A tryptophan on a loop stood out at this site, because both helices of a 64-residue minibinder met it. It belonged to our target, a bacterial isoprenyl transferase.

Here is the target's sequence: MDGNGRWARARGLPRTVGHNSGAEAVRQAVKGAVACGVEYLTLFGFSSENWKRPAAEIDDLMGLLKLYLRREIEELHQNGVRVQIIGERSRLGADVVKLIEAAEARTAANQRLTLTIALSYGARAEILLAAKRMAEALQRGELTAADVDEDRFGGFLLTAGMPDPDLLIRTSGEKRISNFLLWQCSYAEFVFIDKHWPDFGQDDLKSAIAEYLGRSRRYGAAE

And here is the binder we began with: RRRRSSDRSDIYHLVLRFPPNEDPEELARALERLYREDDDSPGEVIARFVLIIFLIYYAAAARR

In silico complex, binder last:
């Protein structure tokens, strides 16, 4: 399949933006995480900005994106990457949801890296849903109130089976928690990179990890 | 092998949060570039997958 030629035609003319894009920062961050041997990588991002292309062009692009998604699922699997998509799926078409489910099923046993992508995710909504699921399980007799603790409640969250985050990296443009992984990040450490996101690179990720590791040594020395 | 604890020094789970106002045209242009480079290293494969997922979400949002 000539995906590269079809992709170029679908995009049309190049557009200069005058700086690295947030997408290049995603690429740099992912490459840095792989190089550092990170075992779980969670990426959270989407925009409220509307895509201004005509609907027919959006539909054509969607068809091409689905085609490439099928190819990339197999490449991810060959690279030992497990993928999970969390958040609200109601805005996605049924065929997209099936492709996501296929990606999750195809890669479920992979252990090199677990990649989680959060789409339309809200931590307060997640916690509420977990509480509802727990209440239903109590009503069905699948657990008792005495069985409920932090680990059990965590099992009702969308991130069940994943360790809690160790490190959140924030850039200078990010000044709020923004309703992200509120339960899971209760003990996570933050590193702030004094750059706006489009300028973020692999060296910034490596520096953030080094800073995080240095904090552990300082506390370890006190022990 | 890896467990969370106050004494652990390894990175187990890293979270990155992107700015909410990314321009979908910039994402599409970046994906085009990655396919032109035709690089199947693990980082590039993951990057392409992430961009595809975000673009699908933007496309779905633009329709409704």
């Amino acid at each position: 399949m000539d995906g590269n030629g079809r992709w170029a035609r679908a995009r049309g003319l190049p557009r200069t933006v005058g700086h690295n894009s947030g997408a290049e920062a995603v690429r740099q961050a992912v490459k840095g995480a792989v190089a550092c041997g990170v075992e779980y990588l969670t990426l959270f991002g989407f925009s409220s900005e509307n895509w201004k292309r005509p609907a027919a062009e959006i539909d054509d692009l969607m068809g091409l994106l689905k085609l490439y998604l099928r190819r990339e699922i197999e490449e991810l699997h060959q690279n030992g990457v497990r993928v999970q998509i969390i958040g609200e799926r109601s805005r996605l078409g049924a065929d997209v949801v099936k492709l996501i489910e296929a990606a999750e099923a195809r890669t479920a046993a992979n252990q090199r890296l677990t990649l989680t992508i959060a789409l339309s995710y809200g931590a307060r909504a997640e916690i509420l849903l977990a509480a509802k699921r727990m209440a239903e399980a109590l009503q069905r007799g699948e657990l008792t109130a005495a069985d409920v603790d932090e680990d059990r409640f965590g099992g009702f969250l969308l991130t069940a089976g994943m360790p809690d985050p160790d490190l959140l990296i924030r850039t200078s443009g990010e000044k709020r928690i923004s309703n992200f992984l509120l339960w899971q990040c209760s003990y996570a450490e933050f590193v702030f990179i004094d750059k706006h996101w489009p300028d973020f690179g692999q060296d910034d990720l490596k520096s953030a990890i080094a800073e995080y590791l240095g904090r552990s040594r300082r506390y370890g020395a006190a022990e | 092998r890896r467990r969370r604890s106050s004494d652990r020094s390894d990175i187990y789970h890293l979270v990155l949060r992107f700015p909410p106002n990314e321009d979908p045209e910039e994402l599409a242009r970046a994906l085009e570039r990655l396919y032109r480079e035709d690089d199947d290293s693990p980082g590039e494969v993951i990057a392409r997958f992430v961009l595809i997922i975000f673009l699908i979400y933007y496309a779905a949002a633009a329709r409704r």

That tryptophan was the target's Trp51. Elsewhere, the binder's strand paired with target strands around Thr42 and Ile169, while its second helix lay along a hydrophobic surface that included Leu69 and Ile117. All structures here were computed, and each change in binding is a model's judgment of the interface, with nothing measured.

## Step 1: R64Q

We begin at the binder's last residue, where R64Q replaced an arginine with no lasting hold on the target. Predicted affinity stayed about level, and the starting design remained the running best. The glutamine lay against the target's Arg91, a contact perhaps too peripheral to matter.

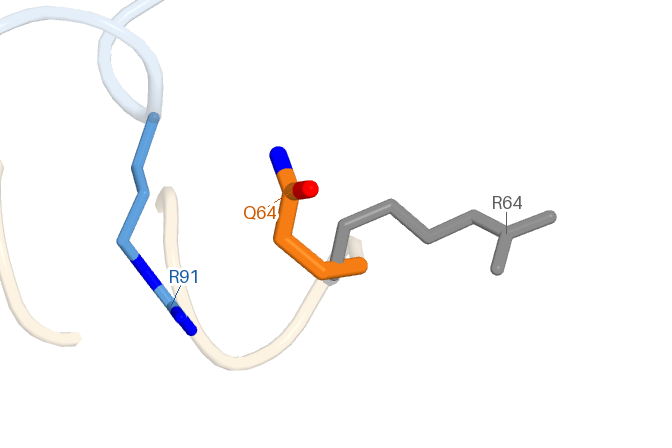
R64Q beside the target's Arg91, with the old side chain gray, the new one orange and the target's residues blue. Throughout, dashed lines are the polar contacts of just the one model drawn; the text goes by what most predictions agree on, which may be fewer bonds.

## Step 2: S9G and D40S

Two loop edits came together: S9G at a serine with no regular partner, and D40S at an aspartate near the target's like-charged Glu75. The pair made no real difference to predicted affinity and was dropped. Gly9 grazed the target's Leu213, and Ser40 its Glu75 and Asn79. Any relief from repulsion was apparently small or offset.

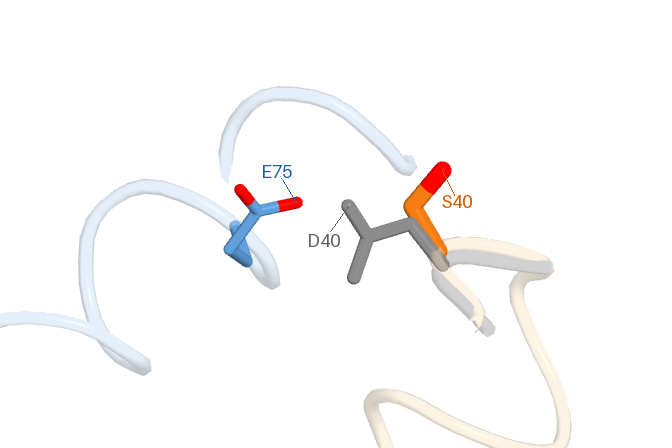
D40S next to the target's Glu75.

## Step 3: L16Y

On the binder's strand, L16Y replaced a leucine that touched the target's Leu43, Ile169 and Leu205. Predicted affinity held steady, so leucine stayed. Tyrosine kept the backbone hydrogen bonds to the target's Thr42 and Phe44 and reached Ala29, Trp197 and Phe200, but left Leu205. Those gains may have been balanced by losses, including the neighboring Arg17's salt bridge to the target's Glu174.

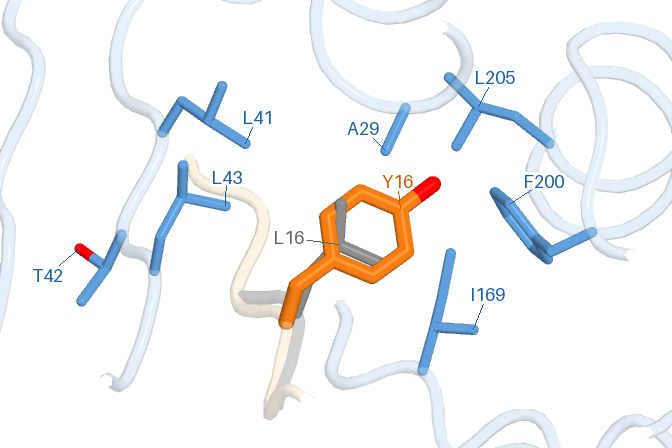
L16Y among the target's Ala29, Leu43, Ile169, Phe200 and Leu205.

## Step 4: Y12E and L16I

L16I changed that same leucine, while Y12E replaced a loop tyrosine resting against the target's Glu39 and Pro163. Predicted affinity rose, and both edits entered the running best.

Ile16 settled against the target's Leu41 and Leu43. Glu12 added a backbone hydrogen bond to the target's Glu39, despite the like charges of Glu39 and Asp166, and the binder's Arg17 gained one to the target's Ile169. Better strand pairing is a plausible explanation, since beta-branched isoleucine suits strands, but neither edit was tried alone.

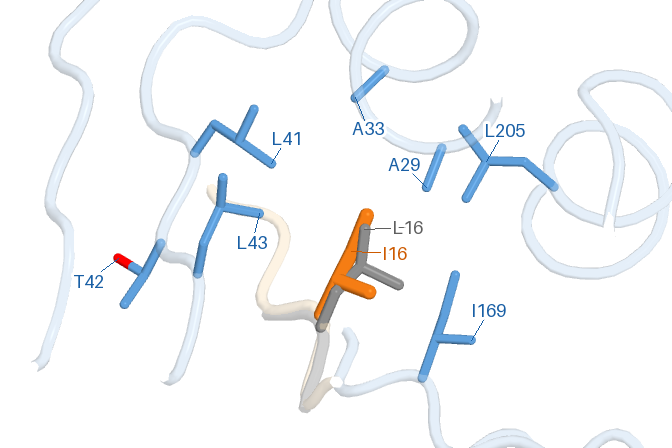
L16I with the target's Leu41, Thr42, Leu43 and Ile169.

## Step 5: L31N and L34Q

In the first helix, L31N replaced a leucine that brushed the target's Trp7 and Leu65, and L34Q one that leaned on its Arg27. Predicted affinity fell sharply, and the edits were discarded. The binder shifted position, leaving Asn31 in faint contact with the target's Ala35 and Gly37, and Gln34 with its Arg112. The leucines may have supported the binder's own hydrophobic packing, which polar amides would do poorly.

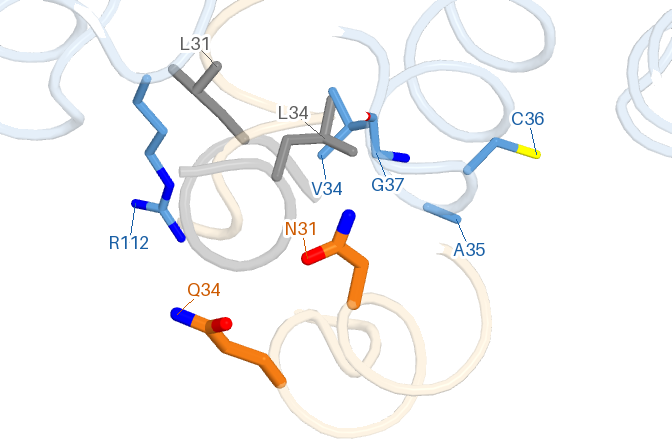
L31N and L34Q near the target's Ala35, Gly37 and Arg112, with the old binder laid onto the new pose.

## Step 6: P19E

Just past the strand, P19E removed a proline that sat against the target's Trp197. Little changed in predicted affinity, and proline was retained. Glu19 met the target's Ser172 instead. The binder's Ile16 picked up the target's Trp197, while its Phe18 lost the target's Val26 and Leu43, which suggests an even trade.

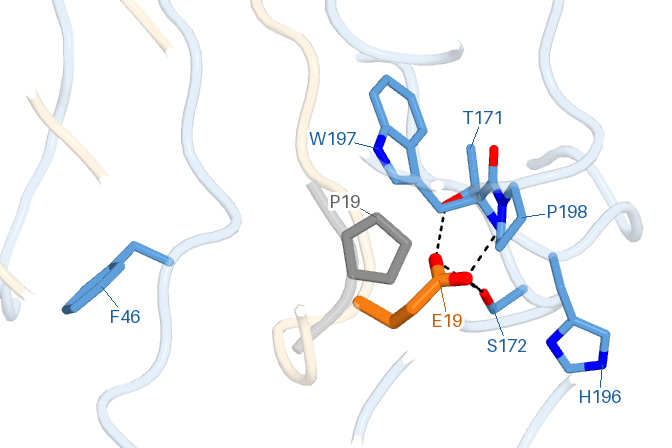
P19E near the target's Ser172 and Trp197.

## Step 7: S5T and R29F

S5T altered a loop serine with no settled contact, and R29F a first-helix arginine that skimmed the target's Leu13. Predicted affinity was essentially unchanged, so neither was kept. Thr5 remained unengaged, and Phe29 found the target's Ala8 and Arg15, possibly too near the rim to contribute much.

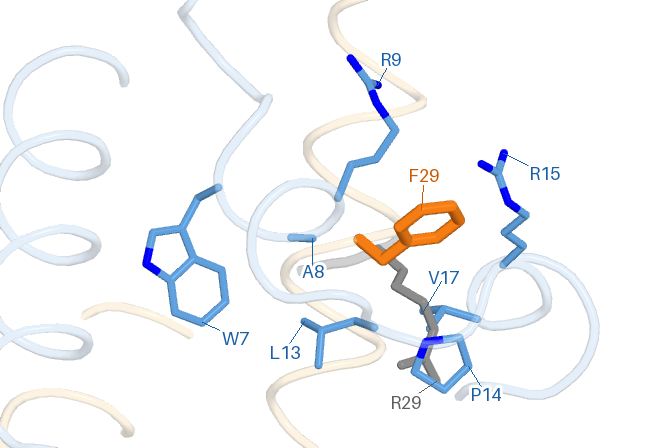
R29F beside the target's Ala8, Leu13 and Arg15.

## Step 8: P20F

P20F changed a proline in the loop after the strand, which had no consistent target partner in the running best. The edit was predicted to boost binding and was carried forward.

Phe20 nestled among the target's Gly22, Ala23, Val26 and Phe46 and formed a backbone hydrogen bond with Gly45. The ring probably filled a nonpolar space that proline had left open. Replacing proline also frees a backbone amide and loosens the chain, which may have helped the loop fit.

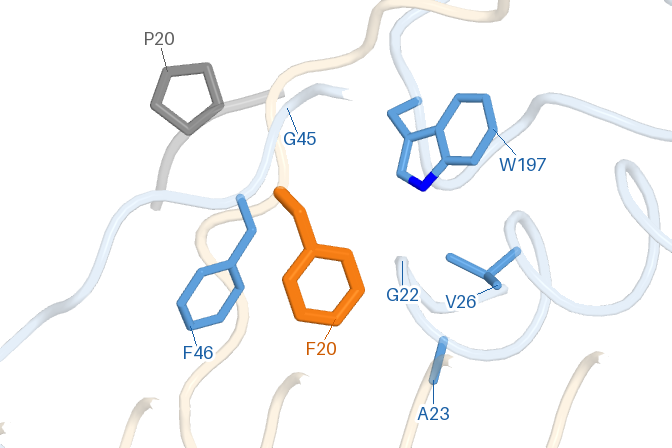
P20F among the target's Gly22, Ala23, Val26, Gly45 and Phe46, with the old binder laid onto the new pose.

## Step 9: I11V

Ahead of the strand, I11V trimmed an isoleucine touching the target's Leu167, Ile209 and Tyr212. Predicted affinity hardly moved, and isoleucine stayed. Valine held the same partners and added the target's Val38, so this patch seemed content with a slightly smaller branched side chain.

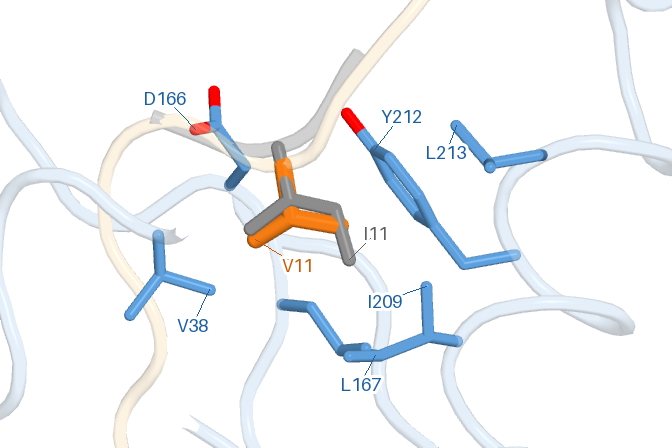
I11V with the target's Val38, Leu167, Ile209 and Tyr212.

## Step 10: V45L and I46F

Now to the second helix. V45L enlarged a valine against the target's Glu75 and Leu76, and I46F an isoleucine against its Val30, Leu76, Val81 and Leu115. Predicted affinity was lower, and both were set aside. Leu45 added the target's Asn79, while Phe46 exchanged the target's Val30 and Leu115 for Val34 and Leu113. Extra bulk may have disturbed a close fit, though either edit could have been responsible.

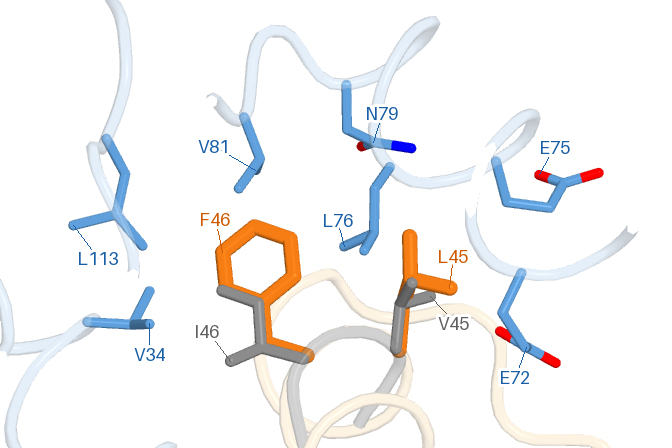
V45L and I46F facing the target's Val34, Leu76, Asn79, Val81 and Leu113.

## Step 11: L55I

Further along that helix, L55I reshaped a leucine lying among the target's Trp7, Trp51 and Leu65. This was predicted to diminish binding, so leucine remained. Ile55 no longer reached Trp7, and the binder's Glu25 lost its hydrogen bond to Trp51. Isoleucine branches closer to the backbone, which probably suited both the pocket and the helix less well.

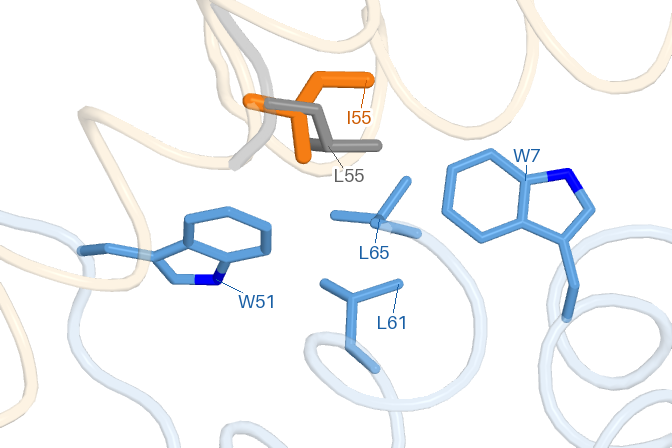
L55I among the target's Trp7, Trp51, Leu61 and Leu65.

## Step 12: R64Q

R64Q returned in a different setting: the binder's Arg64 now touched the target's like-charged Arg91 and hydrogen-bonded to its backbone. Predicted affinity came out about the same, leaving the running best as it was. Glutamine preserved the hydrogen bond but gave up both the repulsion and the packing, effects that may have canceled.

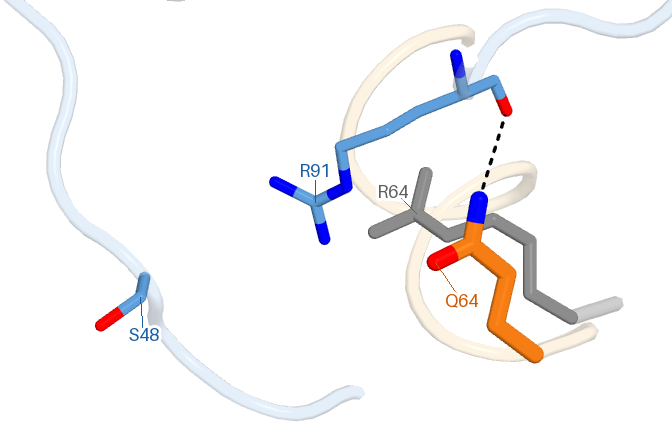
R64Q near the target's Ser48 and Arg91.

## Step 13: R17E and L34M

R17E reversed the charge of a strand arginine beside the target's Phe44, Arg170, Ser178 and Phe180, and L34M replaced the leucine on its Arg27. The pair left predicted affinity roughly where it was and was not adopted. Met34 kept the same partner. Glu17 formed a salt bridge with Arg170 but lost hydrogen bonds to the backbone of the target's Thr171, Ile177 and Ser178, perhaps offsetting the attraction.

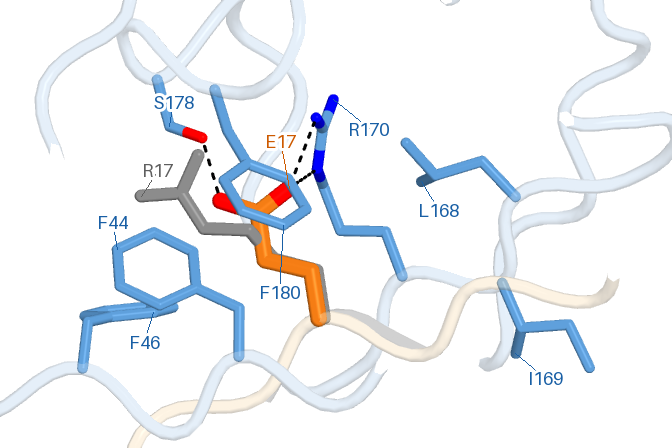
R17E with the target's Phe44, Phe46, Arg170, Ser178 and Phe180.

## Step 14: I11W and L55W

I11W replaced the isoleucine on the target's Leu167, Ile209 and Tyr212, and L55W the leucine among its Trp7, Trp51 and Leu65. Predicted affinity fell, and neither edit was retained. The binder's Trp11 lost Leu167 while spreading onto the target's Val38, Asp166 and Leu213. Its Trp55 gained the target's Leu61 but lost both tryptophans. That echo of L55I points toward a poor fit at position 55, although position 11 may have contributed.

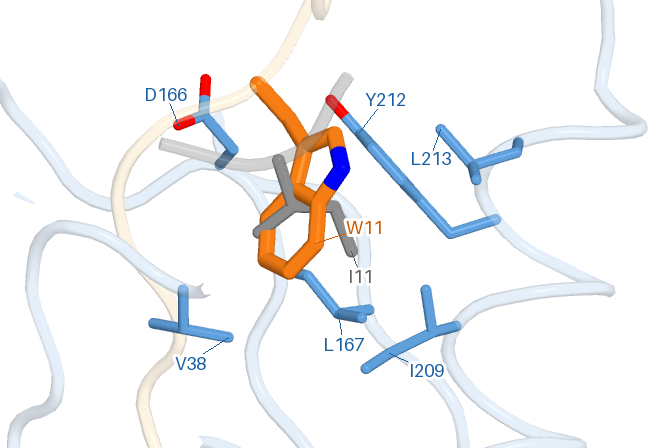
I11W beside the target's Val38, Asp166, Ile209, Tyr212 and Leu213.

## Step 15: P42V

At the start of the second helix, P42V replaced a proline against the target's Asn79 and Arg112. No appreciable change in predicted affinity followed, and proline stayed. Valine touched the same residues, suggesting that either compact side chain could serve.

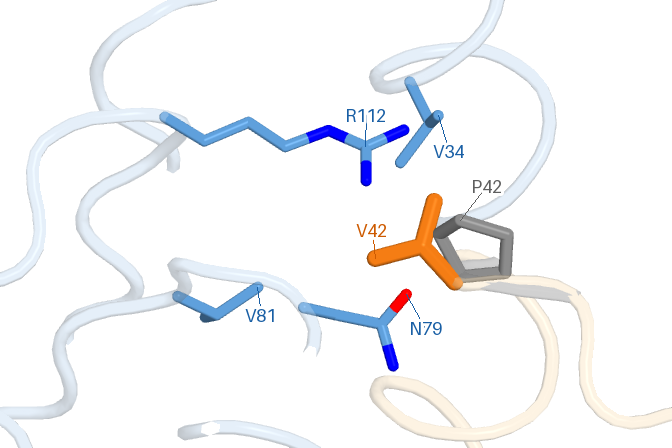
P42V next to the target's Asn79 and Arg112.

## What the predictions favored

The overall best design came from step 8 and carried Y12E, L16I and P20F. Its predicted affinity was far higher than the starting design's, and its interface was modelled with confidence.

Here is its sequence: RRRRSSDRSDIEHLVIRFPFNEDPEELARALERLYREDDDSPGEVIARFVLIIFLIYYAAAARR

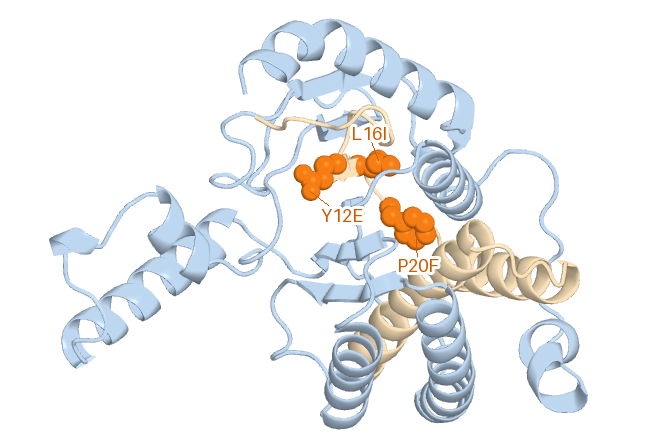
The final complex, with the target pale blue, the binder pale orange, and the side chains from Y12E, L16I and P20F as orange spheres.

So what did this target want from a binder? The predictions favored a strand paired through its backbone, with hydrophobic side chains at binder positions 14, 15, 16 and 18. They favored Glu12 and Ile16 as a pair, and phenylalanine at 20, reaching the target's Val26 and Phe46. The second helix supplied the other broad surface, through nonpolar residues such as Ile46, Phe49, Val50, Ile53 and Ile56. At binder position 11, isoleucine or valine sufficed.

The predictions argued against making binder positions 31 and 34 polar together or enlarging 45 and 46 together, and edits that removed like-charge pairs brought no clear gain. At position 55 they disfavored isoleucine, and tryptophan when combined with I11W. They preferred leucine there, the only side chain tried that touched both the target's Trp7 and the residue we began with, Trp51.